A nanobody against the helical surface of a sigma factor

A glutamine lay at the heart of the site studied here, with acidic side chains to one side and a largely nonpolar patch to the other. It belonged to the target, an RNA polymerase sigma factor of the Sigma-70 family from Hyphomicrobiales, and the binder was a 126-residue nanobody. All structures were modeled, and the effects on binding are computed estimates that have not been tested by experiment.

Target sequence: MIDMSRSGDLQAEIVSLIPALRAFARTFHRNSVDAEDLVQETLTKALANLGQFDPGTRMKSWLFTIMRNTFCTKFRIAKREAPGSKKCVSGSGVELPSQE

Starting nanobody: QVQLVESGGGLVQAGDSLRLSCAASGRTSSLKIMAWFRQAPGKEREFVAAIVLSDGSTYYADSVRGRFTISKDNAKNTVNLRMNSLKSEDTAIYYCAAQLRLLVILVTSEEIYYYWGQGTQVTVSS

Here is the predicted structure of the unmutated complex.
Amino acid sequence: MIDMSRSGDLQAEIVSLIPALRAFARTFHRNSVDAEDLVQETLTKALANLGQFDPGTRMKSWLFTIMRNTFCTKFRIAKREAPGSKKCVSGSGVELPSQE
Amino acid sequence: QVQLVESGGGLVQAGDSLRLSCAASGRTSSLKIMAWFRQAPGKEREFVAAIVLSDGSTYYADSVRGRFTISKDNAKNTVNLRMNSLKSEDTAIYYCAAQLRLLVILVTSEEIYYYWGQGTQVTVSS
């Protein structure tokens, strides 16, 4: 299941990346509360699937992809983005932590 | 948005009890976890206690377990910290903080708390 030593190390790394996550979230949302909500939703997904994190990849890149996918899933539907929009690229090399 | 206001701090003697309150106002339906942190002079801010607002689950730092009790009053949007058997090392500024998501695994990490109060001073003299 979860390796407590490895899980604790990965949790500490995730915490250290929260400032970077906040900065990245601001590229999706002007409103700071909406940006913070995106950060915390990203963390919820990442922590739920921490054991699936591929150590051959960088944690920051993994978290950023989760955030982008989270935003695009929620807001592409709400905004009815046209085919061909490139801002939200699905399948660009990172899986959501809850799916394989 | 949300505002957190602490009250109930003061000067007490070792062995005394004290009750802190944190009143939340504004868009409080967005809050999932409320917590107390404290910062003693010259030390880093540290986790004290937290409560999950939906189910009442509580978490405590080892240094306060058995002496402090966190509770909530949903009708008044307040969270209370009852501090019993106070010691001089409990002297600190106590801060109320709130988390927007149910991130229990990070409950002790101050970095995940978005809203913070101004703090209330607790001084325990010997």

Numbering runs sequentially along each chain and follows no antibody scheme. The starting nanobody engaged the site through its CDR3 loop. The central glutamine, target Gln40, formed hydrogen bonds with the backbone of binder Leu100, Arg101 and Ile112. On the acidic side, Arg101 made salt bridges to target Asp37 and Glu41, while binder Leu100 and Tyr114 rested against target Glu36. On the other side, binder Leu103, Ile105 and Leu106 covered a surface that included target Val15, Leu43 and Leu47.

Each mutant was built from the best design so far, called the incumbent, and compared with it. All mutations were in the binder, and in CDR3 unless noted.

Ser109Trp was predicted to be advantageous. The serine had only grazed target Val15, whereas the tryptophan packed against both Val15 and Ala12, suggesting that this nonpolar stretch of helix had room for a broad ring. Binder Leu106 also reached target Gln11, although binder Ile112 stopped packing on Gln40. This mutant became the incumbent.

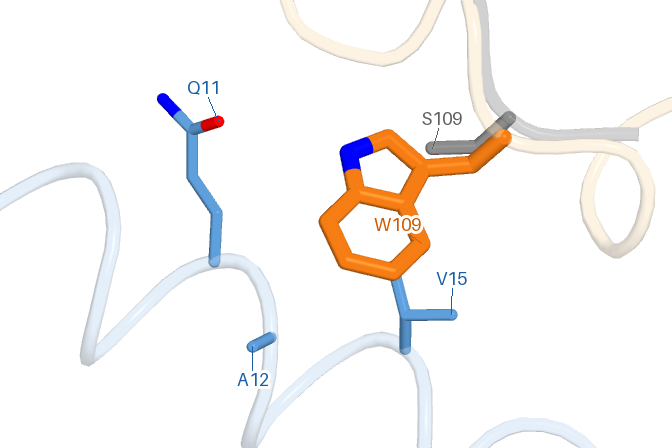
Ser109Trp beside target Gln11, Ala12 and Val15, with the old side chain in gray, the new one in orange and target residues in blue. These views use one predicted model apiece and draw its polar contacts as dashes; only those that persist from model to model count as bonds in the text.

Gln99Leu/Ile105Gln/Thr108Gly/Ile112Val was predicted to be severely damaging. No reliable binding arrangement emerged. Ile105 had packed against target Gln11 and Leu47, Ile112 had bonded to Gln40 through its backbone, and the other two residues had made little or no contact. A polar group at 105 or a looser loop from the glycine might have been responsible, but the mutations could not be separated.

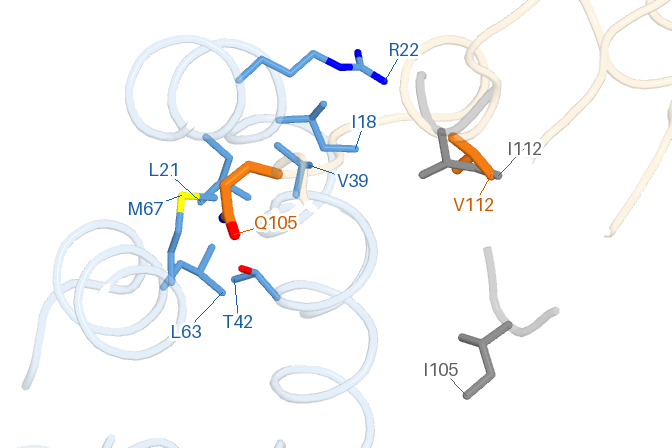
Ile112Val and Ile105Gln overlaid on the incumbent's pose, with target residues including Ile18, Arg22 and Val39.

With Arg101Asn/Leu103Val/Ile105Glu/Tyr115Lys, predicted binding was much weaker, and the nanobody could not be placed with confidence. Asparagine lacked the charge to pair with target Asp37 and Glu41, valine offered less reach toward Leu43 and Thr44, and glutamate put a charge where Leu47 had met an isoleucine. Binder Tyr115 had merely brushed target Val33.

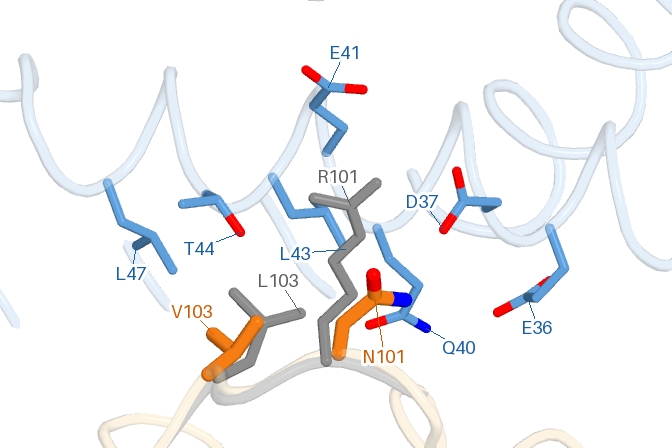
Arg101Asn and Leu103Val overlaid on the incumbent's pose, near target Asp37, Gln40, Glu41, Leu43 and Thr44.

Arg101Asn/Leu103Phe/Leu106Arg was predicted to be highly deleterious, again leaving the complex uncertain. Besides removing the charge behind the salt bridges, it enlarged the residue facing target Leu43 and Thr44 and charged the one facing Val15 and Leu47. The new arginine would have had mostly nonpolar neighbors, a plausible additional cost.

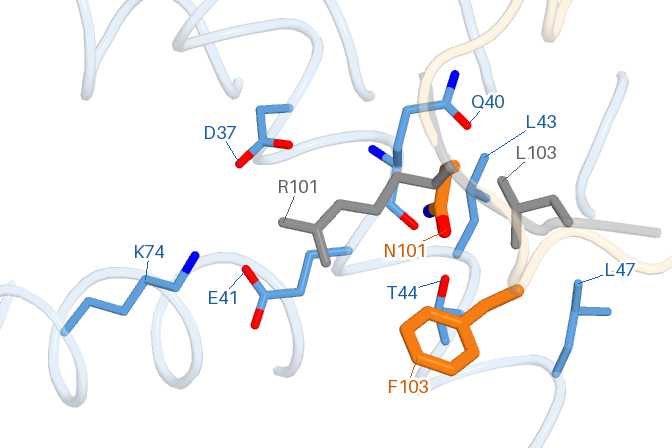
Arg101Asn and Leu103Phe superimposed on the incumbent's pose, near target Asp37, Glu41, Leu43 and Thr44.

Ile105Gln on its own sharply reduced predicted binding, and no dependable pose was found. The isoleucine had lain against target Gln11 and Leu47. In this version of the loop, trading a branched hydrocarbon for a flexible amide was enough to unsettle the model, perhaps through poorer packing or an altered loop shape.

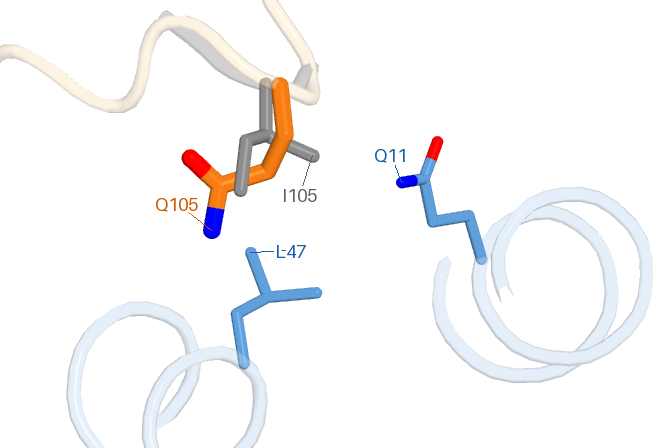
Ile105Gln overlaid on the incumbent's pose, next to target Gln11 and Leu47.

For Leu100Ser/Arg101Leu/Leu103Ile/Tyr114Phe, predicted binding was far weaker, with no convincing complex. The mutations shrank a residue resting on target Glu36, removed the partner of Asp37 and Glu41, and changed the branching against Leu43 and Thr44. Phenylalanine kept the ring at 114 but lacked the hydroxyl for the hydrogen bond to target Ser32.

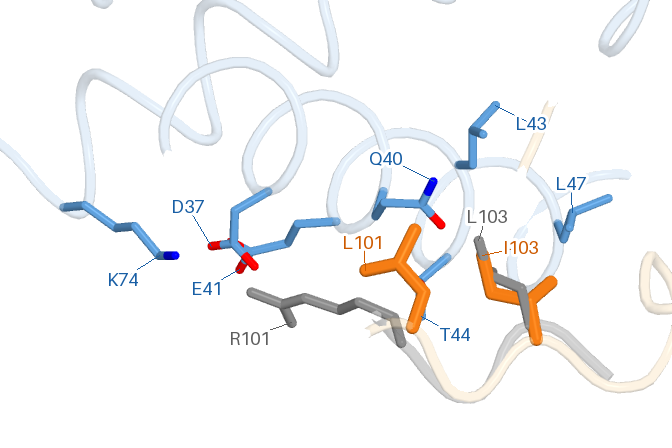
Arg101Leu and Leu103Ile placed on the incumbent's pose, with target Asp37, Gln40, Glu41, Leu43 and Thr44.

Val104Ile/Ile105Gln/Val107Ile/Ile112Val was predicted to be beneficial. Gln105 still packed on target Leu47, though no longer on Gln11, and Val112 retained the backbone hydrogen bond to Gln40. Positions 104 and 107 had no lasting target contact before or after, so the contacts did not explain the gain. Since Ile105Gln had been damaging alone, its effect evidently depended on the surrounding loop, whose shape the other substitutions may have adjusted. The mutations were carried forward together in the new incumbent.

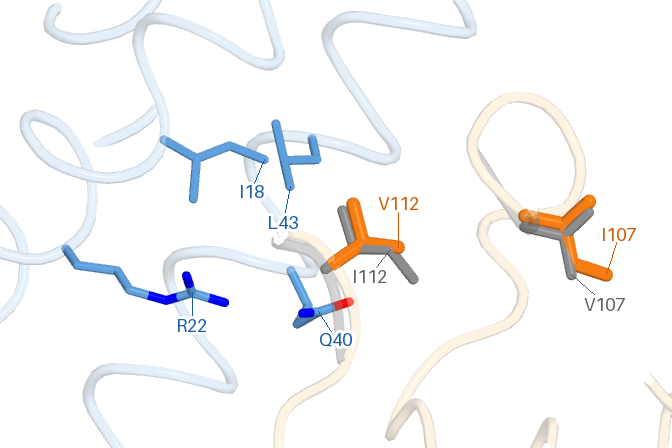
Ile112Val and Val107Ile, with target Ile18, Arg22, Gln40 and Leu43.

Arg101Gly/Leu103Lys/Leu106Trp/Tyr114Phe greatly reduced predicted binding and yielded no trustworthy pose. Glycine left nothing to pair with target Asp37 and Glu41, and lysine brought a charge to the position facing Leu43. Tryptophan may have crowded the space among target Gln11, Val15 and Leu47, while phenylalanine again gave up the hydroxyl that had bonded to Ser32.

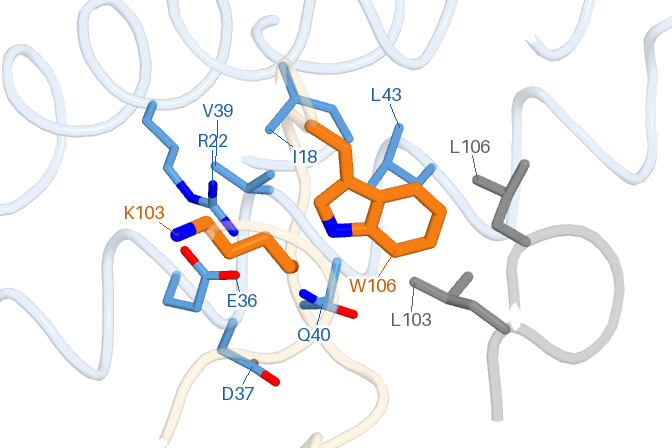
Leu106Trp and Leu103Lys overlaid on the incumbent's pose, with target residues including Ile18, Glu36, Gln40 and Leu43.

Arg101Lys/Leu106Phe/Glu111Val was predicted to be very damaging, and its placement was unreliable. Lysine preserved the positive charge but not the broad guanidinium group that had spanned target Asp37 and Glu41. Phenylalanine added bulk against Val15 and Leu47, and valine replaced a glutamate that had packed on Val15 and bonded to target Arg22 through its backbone. Whether lysine alone would have served remained open.

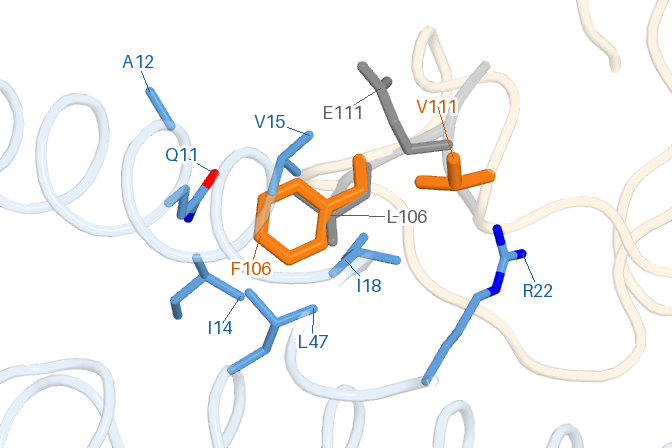
Leu106Phe and Glu111Val among target Gln11, Val15, Ile18, Arg22 and Leu47.

Predicted binding of Leu100His/Val112Pro/Tyr113Phe/Tyr114His was much weaker. The model found no settled complex, even with binder Arg101 intact. Proline restricts the backbone and lacks an amide hydrogen, which could have disturbed the bond from position 112 to target Gln40. Histidine at 114 may have been too short for Ser32. Binder Leu100 and Tyr113 had only skimmed target Glu36 and Arg22, respectively.

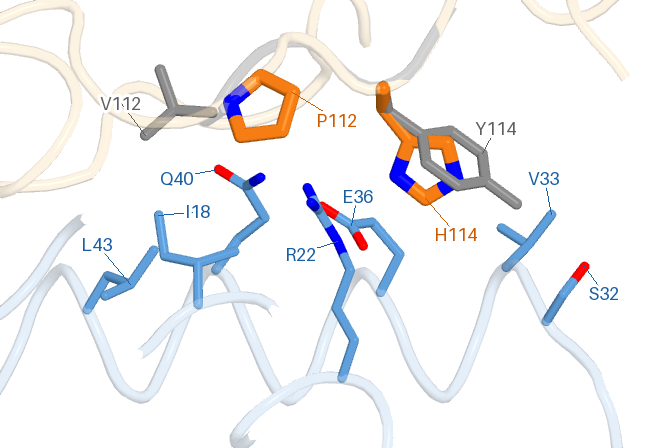
Val112Pro and Tyr114His overlaid on the incumbent's pose, near target Arg22, Ser32, Glu36 and Gln40.

The single mutation Arg101Gln was predicted to be strongly deleterious. No credible pose remained. Glutamine could still donate hydrogen bonds, but it was shorter than arginine and neutral, and so could not form the salt bridges to target Asp37 and Glu41. This pointed to arginine as an anchor, valuable despite the like charge of nearby target Lys74.

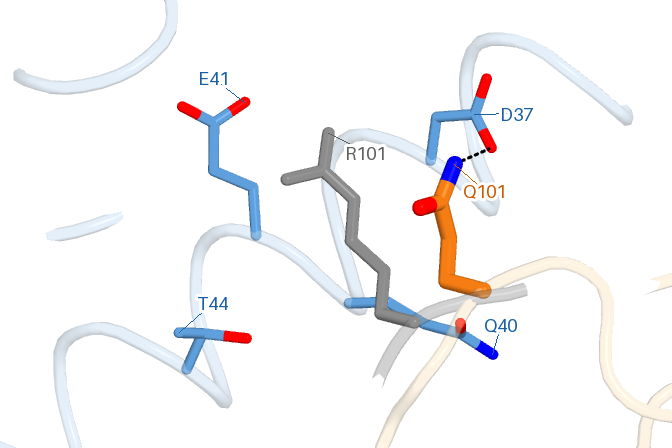
Arg101Gln beside target Asp37, Gln40, Glu41 and Thr44.

Gln105Ser/Leu106Gln/Tyr114Asn left predicted binding greatly reduced. The nanobody adopted a different pose, in which none of the new side chains kept a consistent hold on the target. Their predecessors had touched target Gln11, Val15 and Leu47 at one end of the site and Ser32 and Glu36 at the other. Weakening both ends at once may have freed the loop to move.

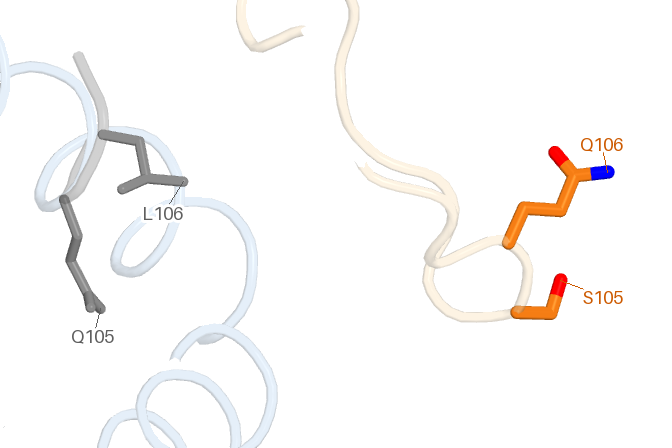
Leu106Gln and Gln105Ser, with the incumbent overlaid on the mutant's pose and no target residue near enough to draw.

With Gln99Leu/Leu100Tyr/Trp109His, predicted binding was stronger. Leu99 came into light contact with target Gln40, and Tyr100 grazed Gln40 where the leucine had grazed Glu36. His109 kept the packing on Val15 but gave up Ala12. Elsewhere, binder Val112 settled against target Ile18, and framework Gln1 against target Val33. The gain may have reflected a better overall seating of the loop and could not be assigned to any one mutation. This mutant replaced the incumbent.

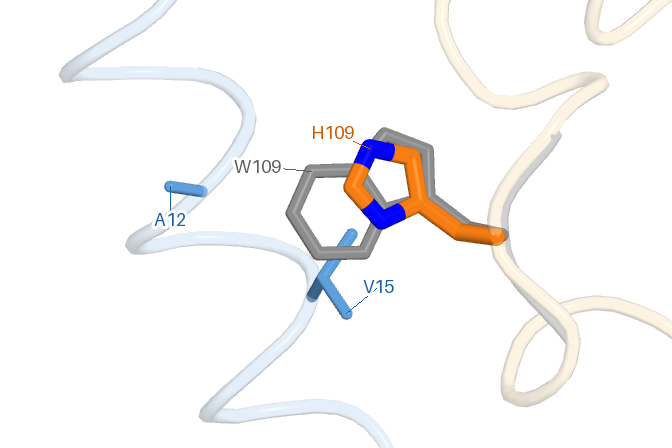
Trp109His next to target Ala12 and Val15.

Arg101Leu/His109Val/Val112Ile/Tyr114Asp was predicted to be highly damaging. The pose shifted, with Leu101 leaving the acidic pair for target Ile18, Val39 and Gln40, and Asp114 abandoning Ser32 and Glu36 for a salt bridge to Arg22. Ile112 moved onto target Val15, which Val109 only brushed. Binder Leu102 gained a backbone bond to Gln40, but packing on target Val33 and Thr44 by binder Gln1 and Leu103 was lost, as was that of Glu111 on Val15. The new interactions apparently fell well short of replacing the old.

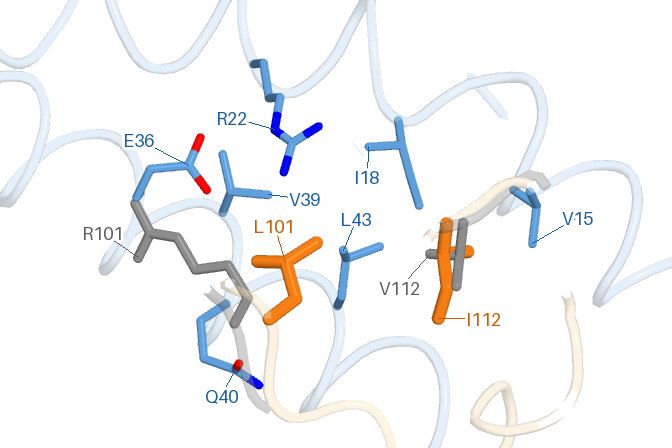
Arg101Leu and Val112Ile, with the incumbent overlaid on the mutant's pose, near target Val15, Ile18, Val39 and Gln40.

For Arg101Leu/His109Phe/Tyr113Trp/Tyr115Arg, predicted binding was markedly reduced, and the complex was poorly defined. Phenylalanine seemed chemically reasonable beside target Val15, and the two tyrosines had made only marginal contact with target Arg22 and Val33. Removing the partner of Asp37 and Glu41 was the likeliest cause, although it was not isolated here.

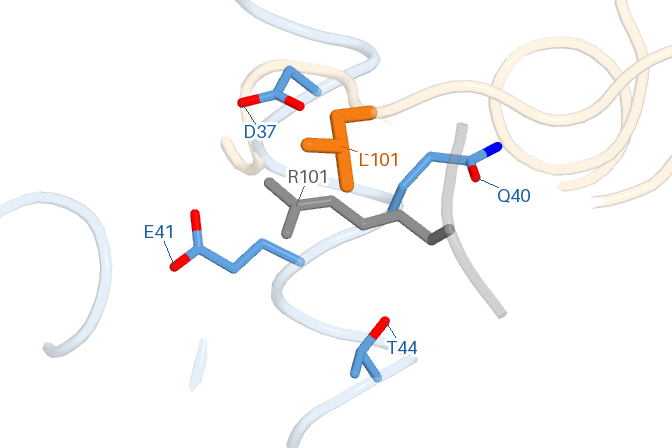
Arg101Leu overlaid on the incumbent's pose, with target Asp37, Gln40, Glu41 and Thr44.

Ser30Asn/Leu99Ser/Arg101Leu/Val112Ile, which included a CDR1 mutation, was predicted to be deleterious. Leu101 packed on target Glu36, Val39 and Gln40 in place of the salt bridges, and Ser99 lost touch with the target. Asn30 reached target Val33 as binder Gln1 left it, and Ile112 exchanged packing on Ile18 for a backbone bond to Arg22. Binder Tyr100 and Leu102 gained contacts with target Glu36 and Gln40, while Leu103 lost Thr44. Rearranged packing seemed to compensate only in part for the missing charge.

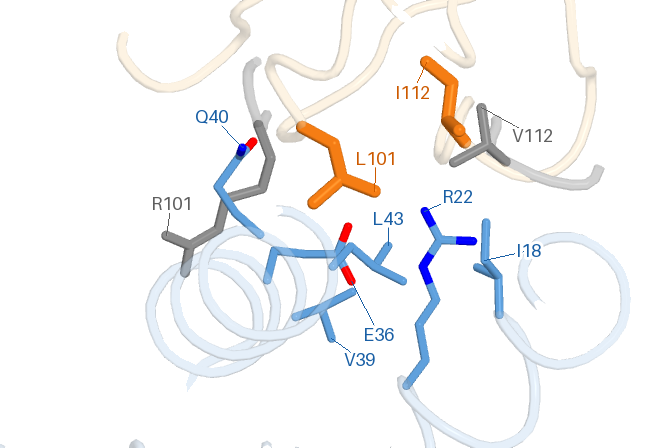
Arg101Leu and Val112Ile, with the incumbent superimposed on the mutant's pose, near target Ile18, Arg22, Glu36, Val39 and Gln40.

Arg101Gln/Leu102Pro/His109Trp gave weaker predicted binding. Gln101 stayed against target Gln40 and Glu41, with a backbone bond to Gln40 and a hydrogen bond to Thr44. Trp109 recovered target Ala12, and position 102 remained out of contact. Binder Arg27 picked up a salt bridge to target Asp37, which may have softened the loss of Arg101 without making up for it.

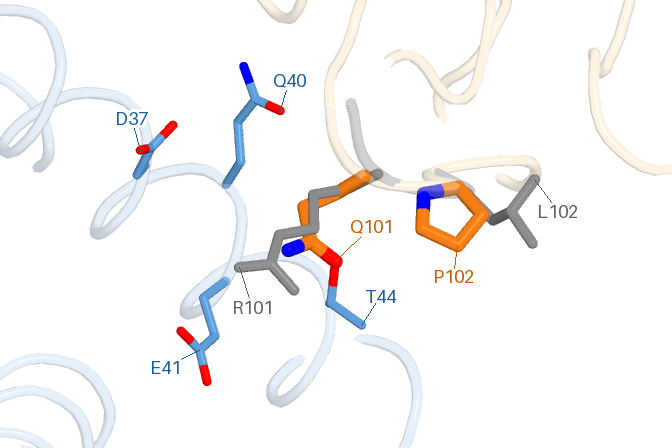
Arg101Gln and Leu102Pro near target Asp37, Gln40, Glu41 and Thr44.

Tyr114Asn alone was predicted to be severely damaging. The short amide lost the hydrogen bond to target Ser32 and made only glancing contact with Glu36 and Gln40. Binder Tyr100 gained packing on Gln40 and a bond to the backbone of target Asp37, but binder Gln1 and Val112 lost their packing on target Val33 and Ile18. The tyrosine therefore seemed to help seat the wider interface as well as make its own contacts.

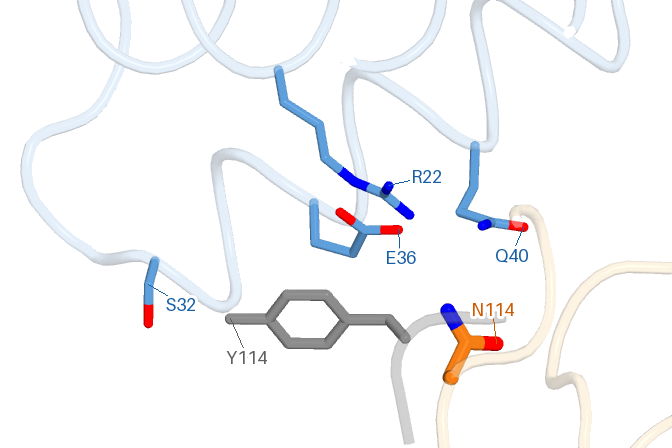
Tyr114Asn with target Arg22, Ser32, Glu36 and Gln40.

Predicted binding of Leu103Asn/Gln105Tyr/Tyr114Lys was far weaker, and no pose could be trusted. Asparagine put a polar group where leucine had packed on target Gln40, Leu43 and Thr44, and tyrosine added bulk at Leu47. Lysine might have complemented target Glu36, but it offered neither the ring nor the hydroxyl of Tyr114.

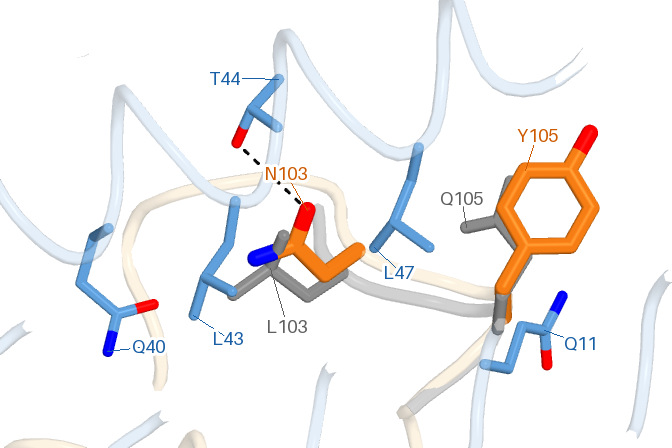
Leu103Asn and Gln105Tyr with target Gln11, Gln40, Leu43, Thr44 and Leu47.

The best design overall was the incumbent established by Gln99Leu/Leu100Tyr/Trp109His. Relative to the start it carried Gln99Leu/Leu100Tyr/Val104Ile/Ile105Gln/Val107Ile/Ser109His/Ile112Val. Its predicted binding was much improved, and its interface was modeled with moderate confidence.

Final nanobody: QVQLVESGGGLVQAGDSLRLSCAASGRTSSLKIMAWFRQAPGKEREFVAAIVLSDGSTYYADSVRGRFTISKDNAKNTVNLRMNSLKSEDTAIYYCAALYRLLIQLITHEEVYYYWGQGTQVTVSS

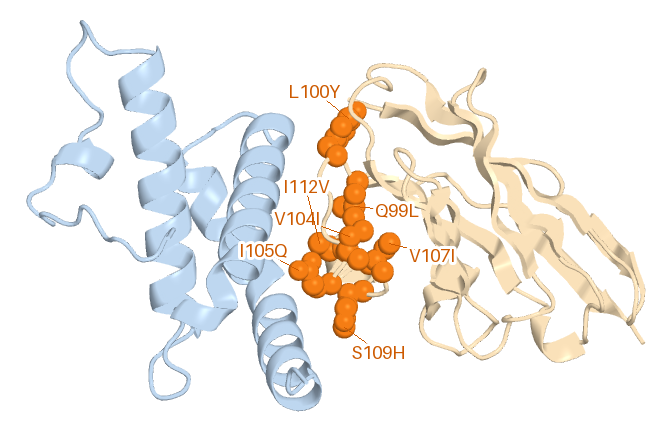
The whole final complex, with the target in pale blue, the binder in pale orange and side chains that differ from the start as orange spheres.

The predictions favored a binder that served both sides of target Gln40. On the polar side they favored arginine at binder position 101, pairing with target Asp37 and Glu41, and tyrosine at 114, bonding to Ser32 and lying against Glu36. Every mutant that replaced either residue was predicted to bind more weakly, and a single substitution at each position was enough to do great damage. On the nonpolar side they favored leucines at 103 and 106, covering target Leu43, Thr44, Val15 and Leu47, although these were only ever changed alongside other residues.

Around that core, the predictions favored a ring at binder position 109 against target Val15 and accommodated a valine at 112 against Ile18, with Glu111 retained near Val15 and Arg22. Position 105 packed on target Leu47 as isoleucine or glutamine, but glutamine was tolerated only together with other loop changes. The modeled results argued against removing the charge at 101, replacing the tyrosine at 114 with a small polar residue and, less directly, putting polar, charged or bulky groups at 103 and 106 or proline at 112. Predicted gains came from mutants that adjusted the neighboring positions and left this core in place.